The binder covers a surface of ribonuclease P protein component 4 that has two chemical characters. The target's N-terminal helix presents aromatic and aliphatic side chains among polar ones, while a neighboring region is rich in lysine and arginine. The starting binder lays two helices and a short N-terminal loop across this surface.

Target sequence: MNAIMKYNDQYKVRMIAKERIEKLFRLASECYSRDPVLADRYVELARKIGMKCQVRIPKRFKMYFCKECNSFLVPGANSRIRNRPDGKGKVIITCLKCETIKRYPMNREKIQRKKDFIE

Starting binder sequence: QEEEEGELEEDERENIEEGIRGLRMARRAVARGEREQYDSIFDFIRYVIRFSVKDKRYARRMRRIADELKRLRGGDRREFLRFIDDLIRHLRRQ

Structure prediction before any mutation:
């Protein structure tokens, strides 16, 4: 296999994987209210595609799933958002299924925009 | 919103840079007349246009030109090189 063919194959695999991951997160968002188990399965599949194709989950989706249990996370429904008491610009997000806690350096305005993605 | 757009823009910029690197490889092969690589190059160009070109009118135009060059098996080599250079230039300006 020549250098161009190898590069082309890797590029195609990575770009198609990124596209599929985005579609799976959109599907999870669309189905969550009626079928949260299916939403979790879409997250699981997206992560498997990312691992197989060596593609990072796009940064804009990082707060929408729990790395520990694969749950699709909807702020205010199955995840809790809290501000630090001193307001130093960090937010705590808790997965209510497995109690995993993640800290994000973002303000309320950014969190509201990420919630709007789901709605 | 600006920070969310910045995260999206960074992901897209990485895709564009990967596309440009591949287009430079393709350009060298075309300049050297390596016709055995042309099928791969046209396939790659199709995916670069699909994934990295934001302007839909430009994307459609470049796809039509690429399809014509493919039908002509690369056509005039200088024309093929100009096409690749135009695509790289467009991607850098995005």
């Amino acid at each position: 296999m020549n250098a161009i063919m190898k590069y082309n194959d890797q590029y195609k695999v990575r770009m198609i994987a990124k596209e599929r991951i985005e579609k799976l997160f959109r599907l999870a968002s669309e189905c969550y209210s009626r079928d949260p188990v299916l939403a979790d399965r879409y997250v699981e599949l997206a992560r498997k595609i990312g691992m197989k194709c060596q593609v990072r989950i796009p940064k804009r989706f990082k707060m929408y799933f729990c790395k520990e249990c694969n749950s699709f996370l909807v702020p205010g429904a199955n995840s809790r958002i809290r501000n630090r008491p001193d307001g130093k610009g960090k937010v705590i997000i808790t997965c209510l299924k497995c109690e995993t806690i993640k800290r994000y350096p973002m303000n309320r305005e950014k969190i509201q925009r990420k919630k709007d993605f789901i709605e | 919103q600006e920070e969310e757009e910045g995260e999206l823009e960074e992901d897209e910029r990485e895709n564009i840079e990967e596309g440009i690197r591949g287009l430079r490889m393709a350009r060298r092969a075309v300049a050297r007349g390596e016709r055995e690589q042309y099928d791969s190059i046209f396939d790659f160009i199709r995916y670069v246009i699909r994934f990295s070109v934001k302007d839909k009118r430009y994307a459609r135009r470049m796809r039509r030109i690429a399809d014509e060059l493919k039908r002509l098996r690369g056509g005039d080599r200088r024309e093929f090189l100009r096409f690749i250079d135009d695509l790289i230039r467009h991607l850098r300006r995005q």

All structures and binding outcomes described here come from computational prediction, not from measurement. Each design is made from, and compared with, the best so far, called the working design.

The first design combines E3W, M25V and F51N, and predicted affinity decreases sharply. No reliable binding arrangement emerges. In the starting binder, loop residue Glu3 pairs with target Lys110, Met25 in the first helix rests on target Ala3, Ile4 and Tyr7, and Phe51 in the second covers target Met15, Ile16 and Glu19. Shrinking these nonpolar side chains plausibly weakens the packing, although no single replacement can be blamed.

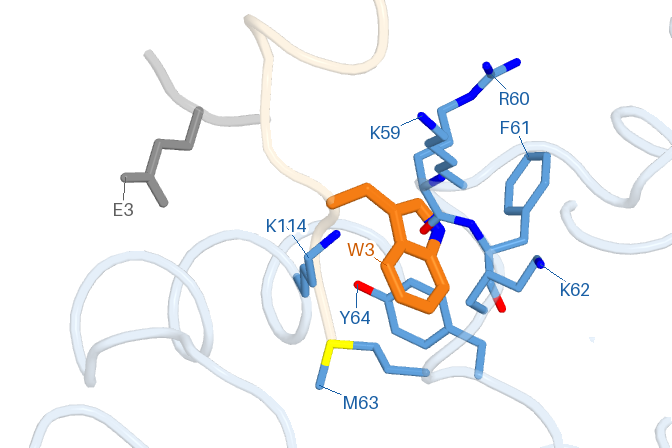
E3W, overlaid on the earlier pose, near target Lys59, Arg60, Tyr64 and Lys114, with the old side chain gray, the new one orange and target residues blue. Dashes in these pictures mark polar contacts in a single prediction; the text counts only contacts that most of the models share.

Y47N, in the second helix, is expected to enhance affinity. The tyrosine lies against target Tyr11 and Lys12; the asparagine still touches Tyr11 and adds a hydrogen bond to target Asn8. A compact amide may suit this polar spot better than a bulky ring. Elsewhere, binder Asp11 gains a hydrogen bond to the backbone of target Arg60 and binder Glu18 pairs with target Lys18, while binder Asp43 loses its salt bridge to target Lys12. This becomes the working design.

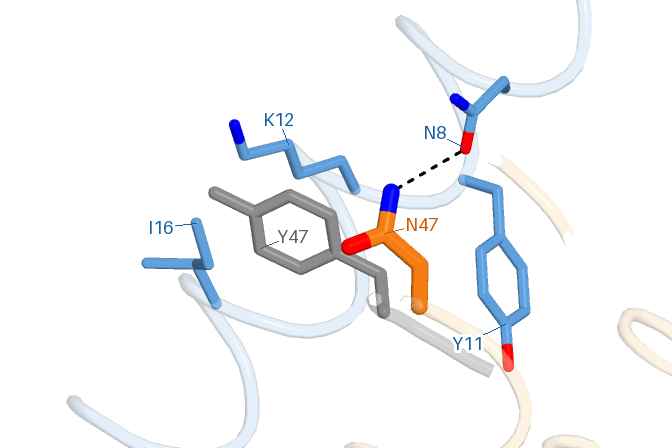
Y47N with target Asn8, Tyr11, Lys12 and Ile16.

Together, E18Q, M25T and N47Y are predicted to be severely damaging. The binder has no dependable pose. Glutamine cannot reproduce the salt bridges from Glu18, in the first helix, to target Arg14 and Lys18, and threonine offers less nonpolar surface than Met25. Tyr47 is compatible with binding in the starting model, so its return is unlikely to explain the whole loss.

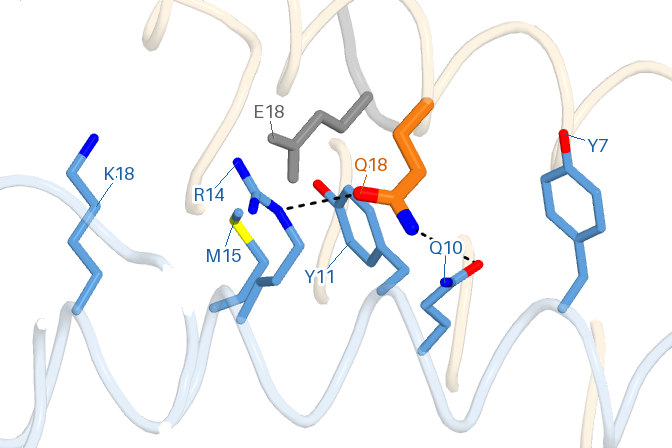
E18Q with target Tyr7, Tyr11, Arg14, Met15 and Lys18.

With E7D, L8E and N15D in the first helix, predicted affinity is essentially unchanged. Asp7 loses the salt bridges that Glu7 makes to target Lys110 and Lys114, but Glu8 forms its own with target Arg113 and Lys114. Asp15 turns a hydrogen bond to target Lys18 into a salt bridge, while binder Asp11 trades target Arg60 for Lys59. The gains and losses appear to cancel, and the working design stands.

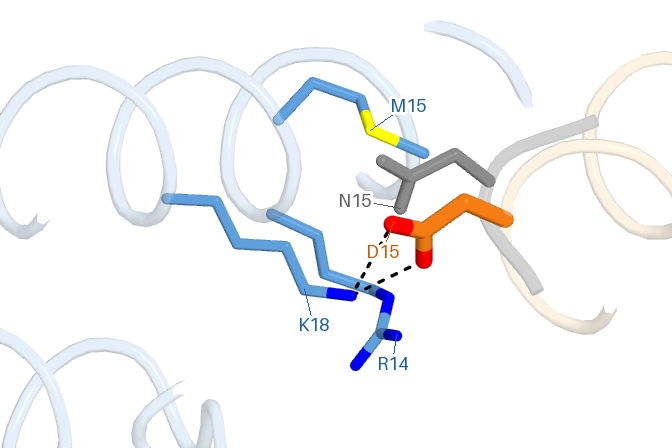
N15D with target Arg14, Met15 and Lys18.

V48Q is predicted to destabilize the complex greatly. Val48, in the second helix, packs against target Tyr11, and with glutamine there the model finds no convincing placement for the binder. Because this replacement is made alone, the loss belongs to it. A small hydrophobic side chain probably fits beside the aromatic ring where a longer, polar amide is costly to bury.

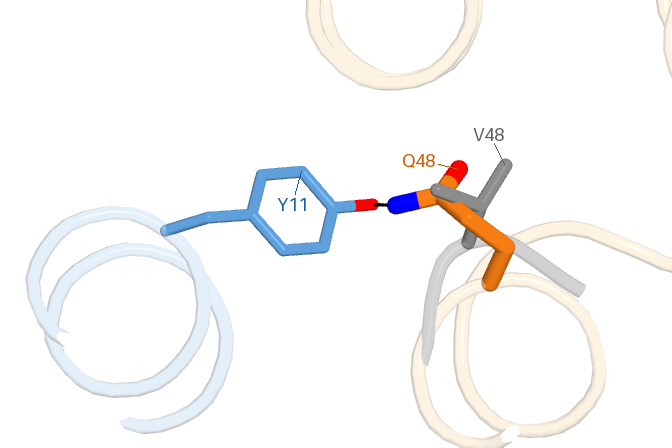
V48Q with target Tyr11.

The loop replacements E3W, E4Q and E5M are predicted to be tolerated, without benefit. Trp3 leaves target Lys110 for target Tyr64 and Phe117. Gln4 gives up packing on target Lys110, Arg113 and Lys114, instead touching Phe117 and hydrogen bonding to the Arg113 backbone. Met5, like Glu5, only grazes Arg113. The loop seems adaptable, which suggests that E3W is not the main liability in the first design.

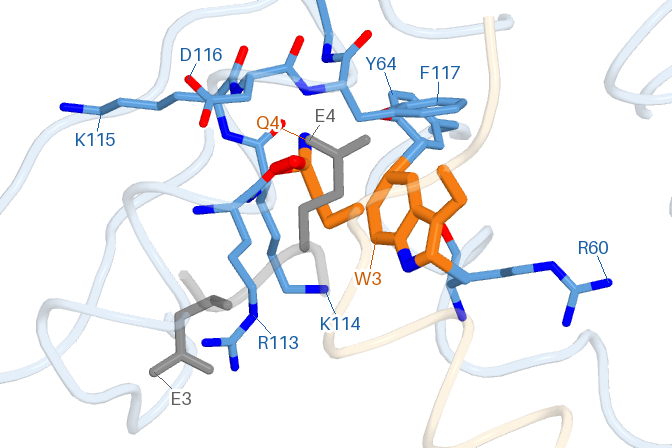
E4Q and E3W, with the old binder overlaid on the new pose, near target Tyr64, Arg113, Lys114 and Phe117.

L8E alone is expected neither to help nor to hurt. Glutamate lies against target Arg60 as leucine does, presumably using its methylene groups, and forms no salt bridge there. Binder Glu14 loses its pairing with target Arg56 at no evident cost.

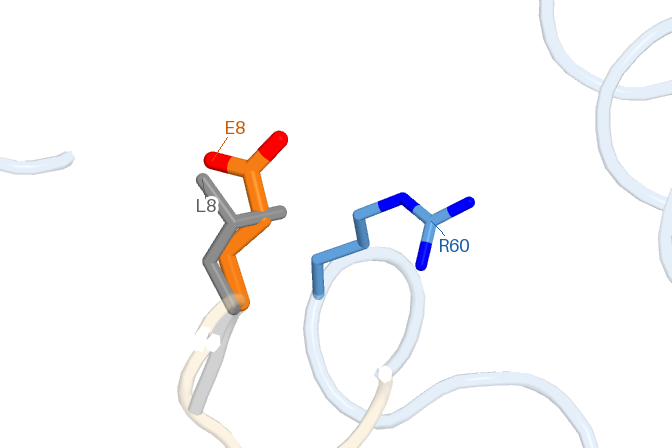
L8E with target Arg60.

The combination of E3M, E14K and E18K is expected to reduce affinity. Met3 only brushes the target, and Lys14, in the first helix, loses the salt bridge to target Arg56. Binder Lys18 keeps a backbone hydrogen bond with target Tyr7 and packing on target Tyr11, but now places a positive charge beside target Arg14. Reversing charges against a basic surface is the likely cause, though the individual shares are unresolved.

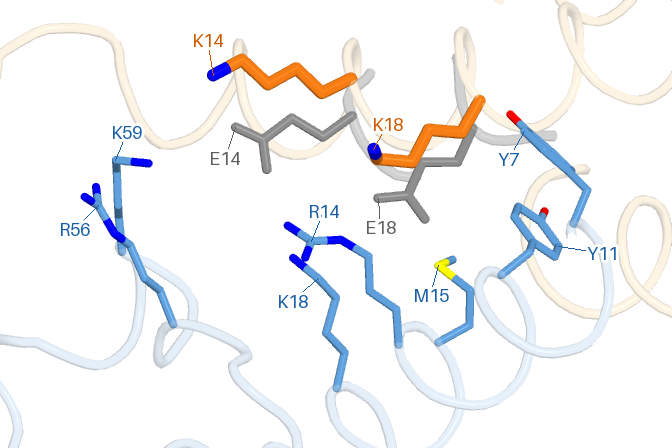
E18K and E14K with target Tyr7, Tyr11, Arg14, Lys18 and Arg56.

When Q1E, S40L and D43G are introduced, predicted affinity decreases steeply. No credible pose remains. Gln1 has no lasting contact and Asp43 scarcely reaches target Asn8, but Ser40, in the second helix, hydrogen bonds to target Asn2 and sits against target Ile4 and Met5. Leucine may crowd that site, and glycine may loosen the helix; the design does not separate these possibilities.

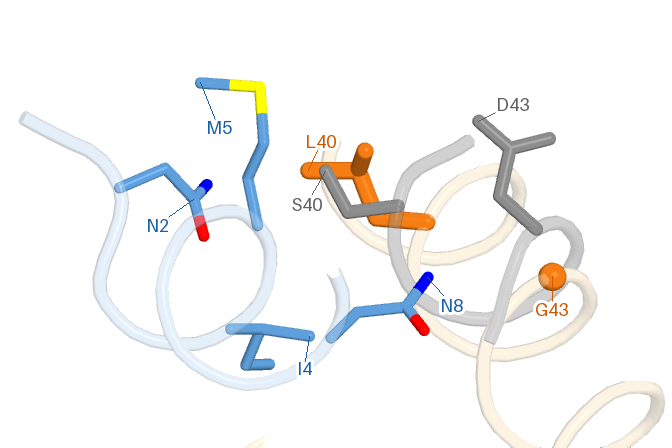
S40L and D43G with target Asn2, Ile4, Met5 and Asn8.

D43E leaves predicted affinity about where it is. Both acids make only glancing contact with target Asn8, so the extra methylene seems to have little to engage at this edge of the interface.

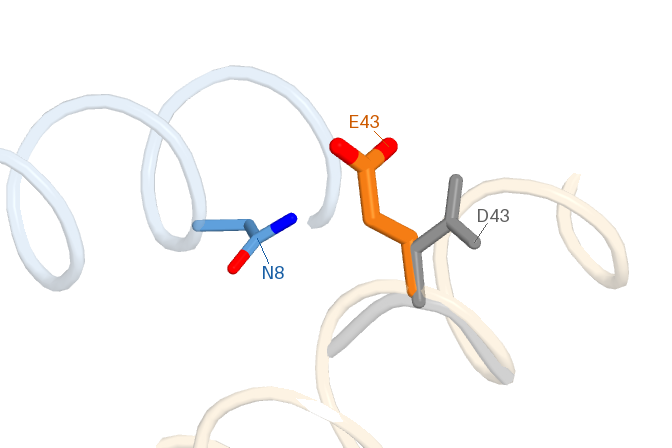
D43E with target Asn8.

E3D is predicted to be tolerated, with no gain. The shorter acid draws back from target Lys110, against which Glu3 packs, suggesting that this loop contact contributes little.

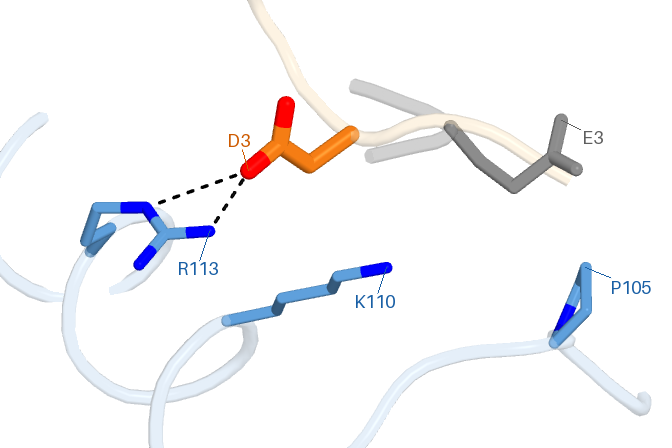
E3D with target Pro105, Lys110 and Arg113.

For F44M, in the second helix, no appreciable change in affinity is expected. Phenylalanine contacts target Tyr7, Asn8 and Tyr11; methionine keeps Tyr7 and Asn8 but exchanges Tyr11 for target Ile4. The site apparently does not require an aromatic ring.

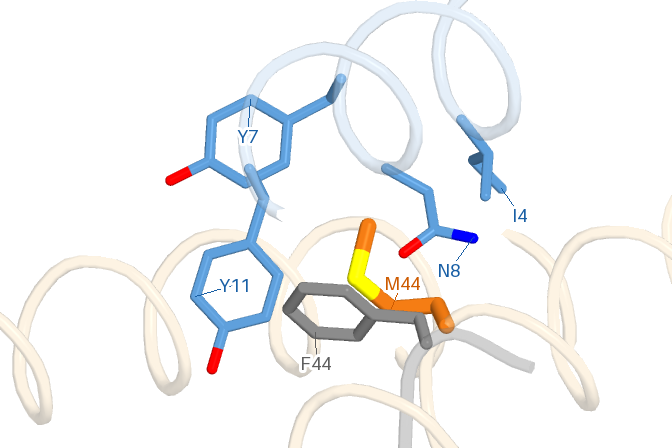
F44M with target Ile4, Tyr7, Asn8 and Tyr11.

R50A is predicted to be neutral. In the working design, Arg50 of the second helix only skims target Glu19, and alanine makes no persistent contact. Little is there to lose, despite the complementary charges.

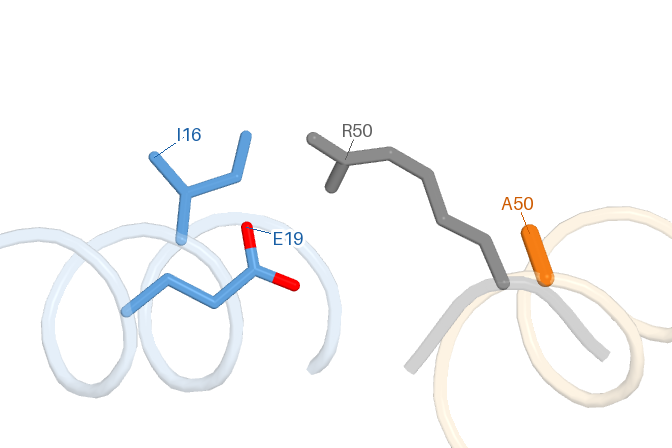
R50A with target Ile16 and Glu19.

After E4Q alone, predicted affinity holds steady. Glu4 packs against target Lys110, Arg113 and Lys114, whereas glutamine finds no stable partner, again implying that the loop is peripheral. The salt bridge from binder Glu18 to target Lys18 also disappears, although the one to target Arg14 remains.

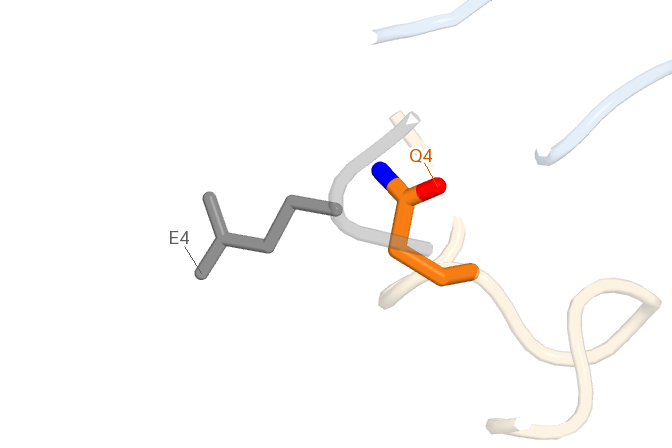
E4Q, with the old binder overlaid on the new pose and no target residue close enough to draw.

L8V is expected to have little effect on affinity. Valine preserves the packing on target Arg60, so leucine, glutamate and valine all appear adequate here. Binder Glu14 again parts from target Arg56 without a noticeable penalty.

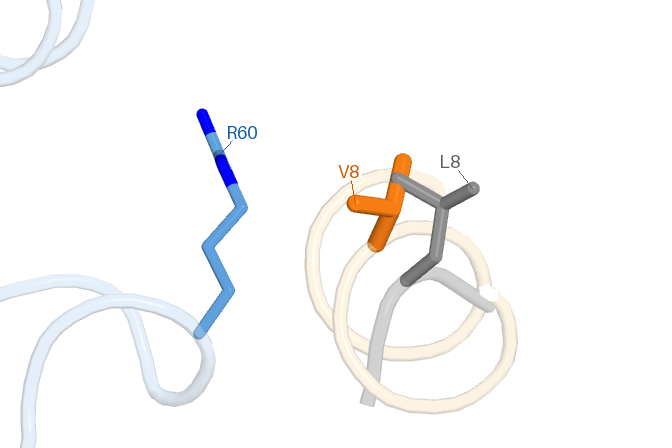
L8V, with the old binder overlaid on the new pose, beside target Arg60.

E4R, R21P and F44M together are predicted to be tolerated but not advantageous. Arg4 makes no sustained contact with the basic region, Pro21 touches target Tyr7 as Arg21 does, and Met44 retains the phenylalanine's partners. Proline usually strains a helix, and the contacts do not explain why the first helix accepts it. None of these replacements is kept.

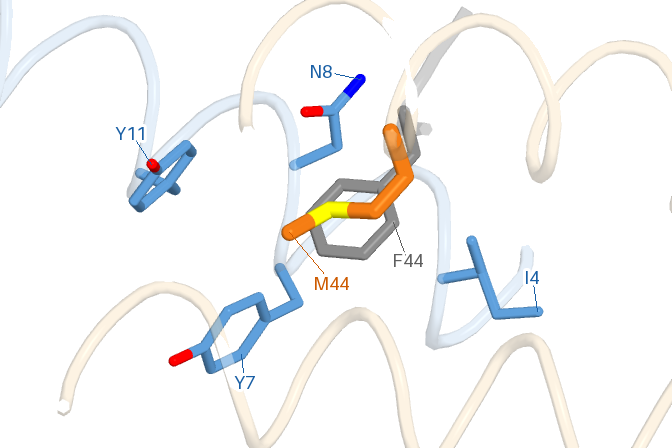
F44M with target Ile4, Tyr7, Asn8 and Tyr11.

With E7D, L8E and F44S, predicted affinity increases. Asp7 gives up the salt bridge to target Lys110, keeps the one to target Lys114, and settles against target Lys59 and Arg60. Glu8 stays on Arg60, and binder Glu10 now packs against Lys59. Ser44 touches only target Asn8, releasing Tyr7 and Tyr11, and binder Arg50 comes near the like charge of target Lys12.

Removing a large side chain may let the helices seat differently. However, F44S is not tested alone, and E7D with L8E gives no predicted gain alongside N15D, so the credit belongs to the combination. All three replacements enter the working design.

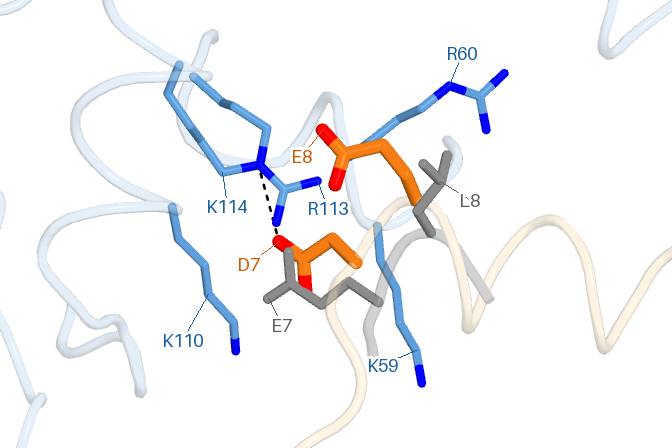
E7D and L8E with target Lys59, Arg60, Lys110, Arg113 and Lys114.

D7M is expected to hurt binding. Methionine packs on target Arg60 and Met106 but forfeits the salt bridge to target Lys114 and the contact with target Lys59, against which binder Glu10 also stops packing. Nonpolar contact seems a poor substitute for a carboxylate among these basic residues, and Asp7 is retained.

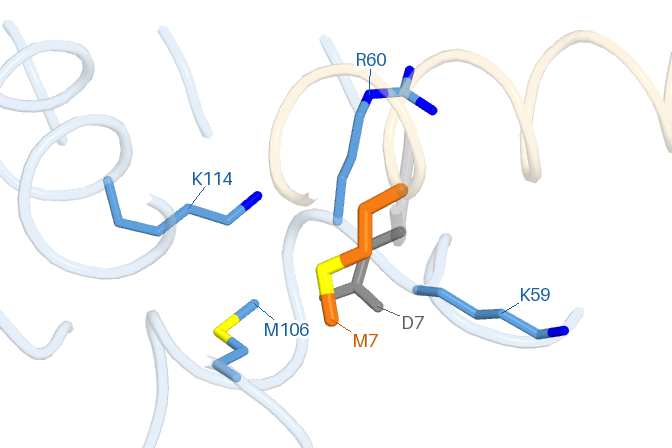
D7M with target Lys59, Arg60, Met106 and Lys114.

The best design overall carries E7D, L8E, F44S and Y47N. It is predicted to bind far better than the starting binder, and its interface is modelled with confidence.

Final binder sequence: QEEEEGDEEEDERENIEEGIRGLRMARRAVARGEREQYDSIFDSIRNVIRFSVKDKRYARRMRRIADELKRLRGGDRREFLRFIDDLIRHLRRQ

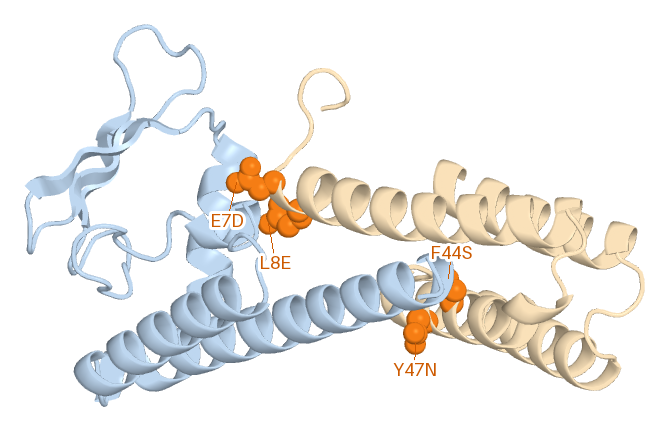
The final complex, with the target pale blue, the binder pale orange and side chains that differ from the start shown as orange spheres.

Against this target, the predictions favor nonpolar packing on the N-terminal helix together with acids facing the basic residues. The clearest preference is for a small hydrophobic residue at binder position 48, beside target Tyr11, where glutamine should be avoided. Met25 over target Ala3, Ile4 and Tyr7, Phe51 over target Met15 and Ile16, and Ser40 beside target Asn2 also appear worth preserving, though they are changed only in combinations. Near target Asn8, small polar residues are favored: asparagine at binder position 47 and, within the combination tested, serine at 44.

On the first helix, the predictions favor an acid at position 7 for target Lys114 and, less directly, glutamate at 18 for target Arg14. Binder Glu10 and Asp11 engage target Lys59 and Arg60 but are never varied. Methionine at 7 and the charge reversals at 14 and 18, tested together, are best avoided. Loop positions 3 to 5 and helix positions 8 and 50 allow more freedom, and position 43 accepts either acid.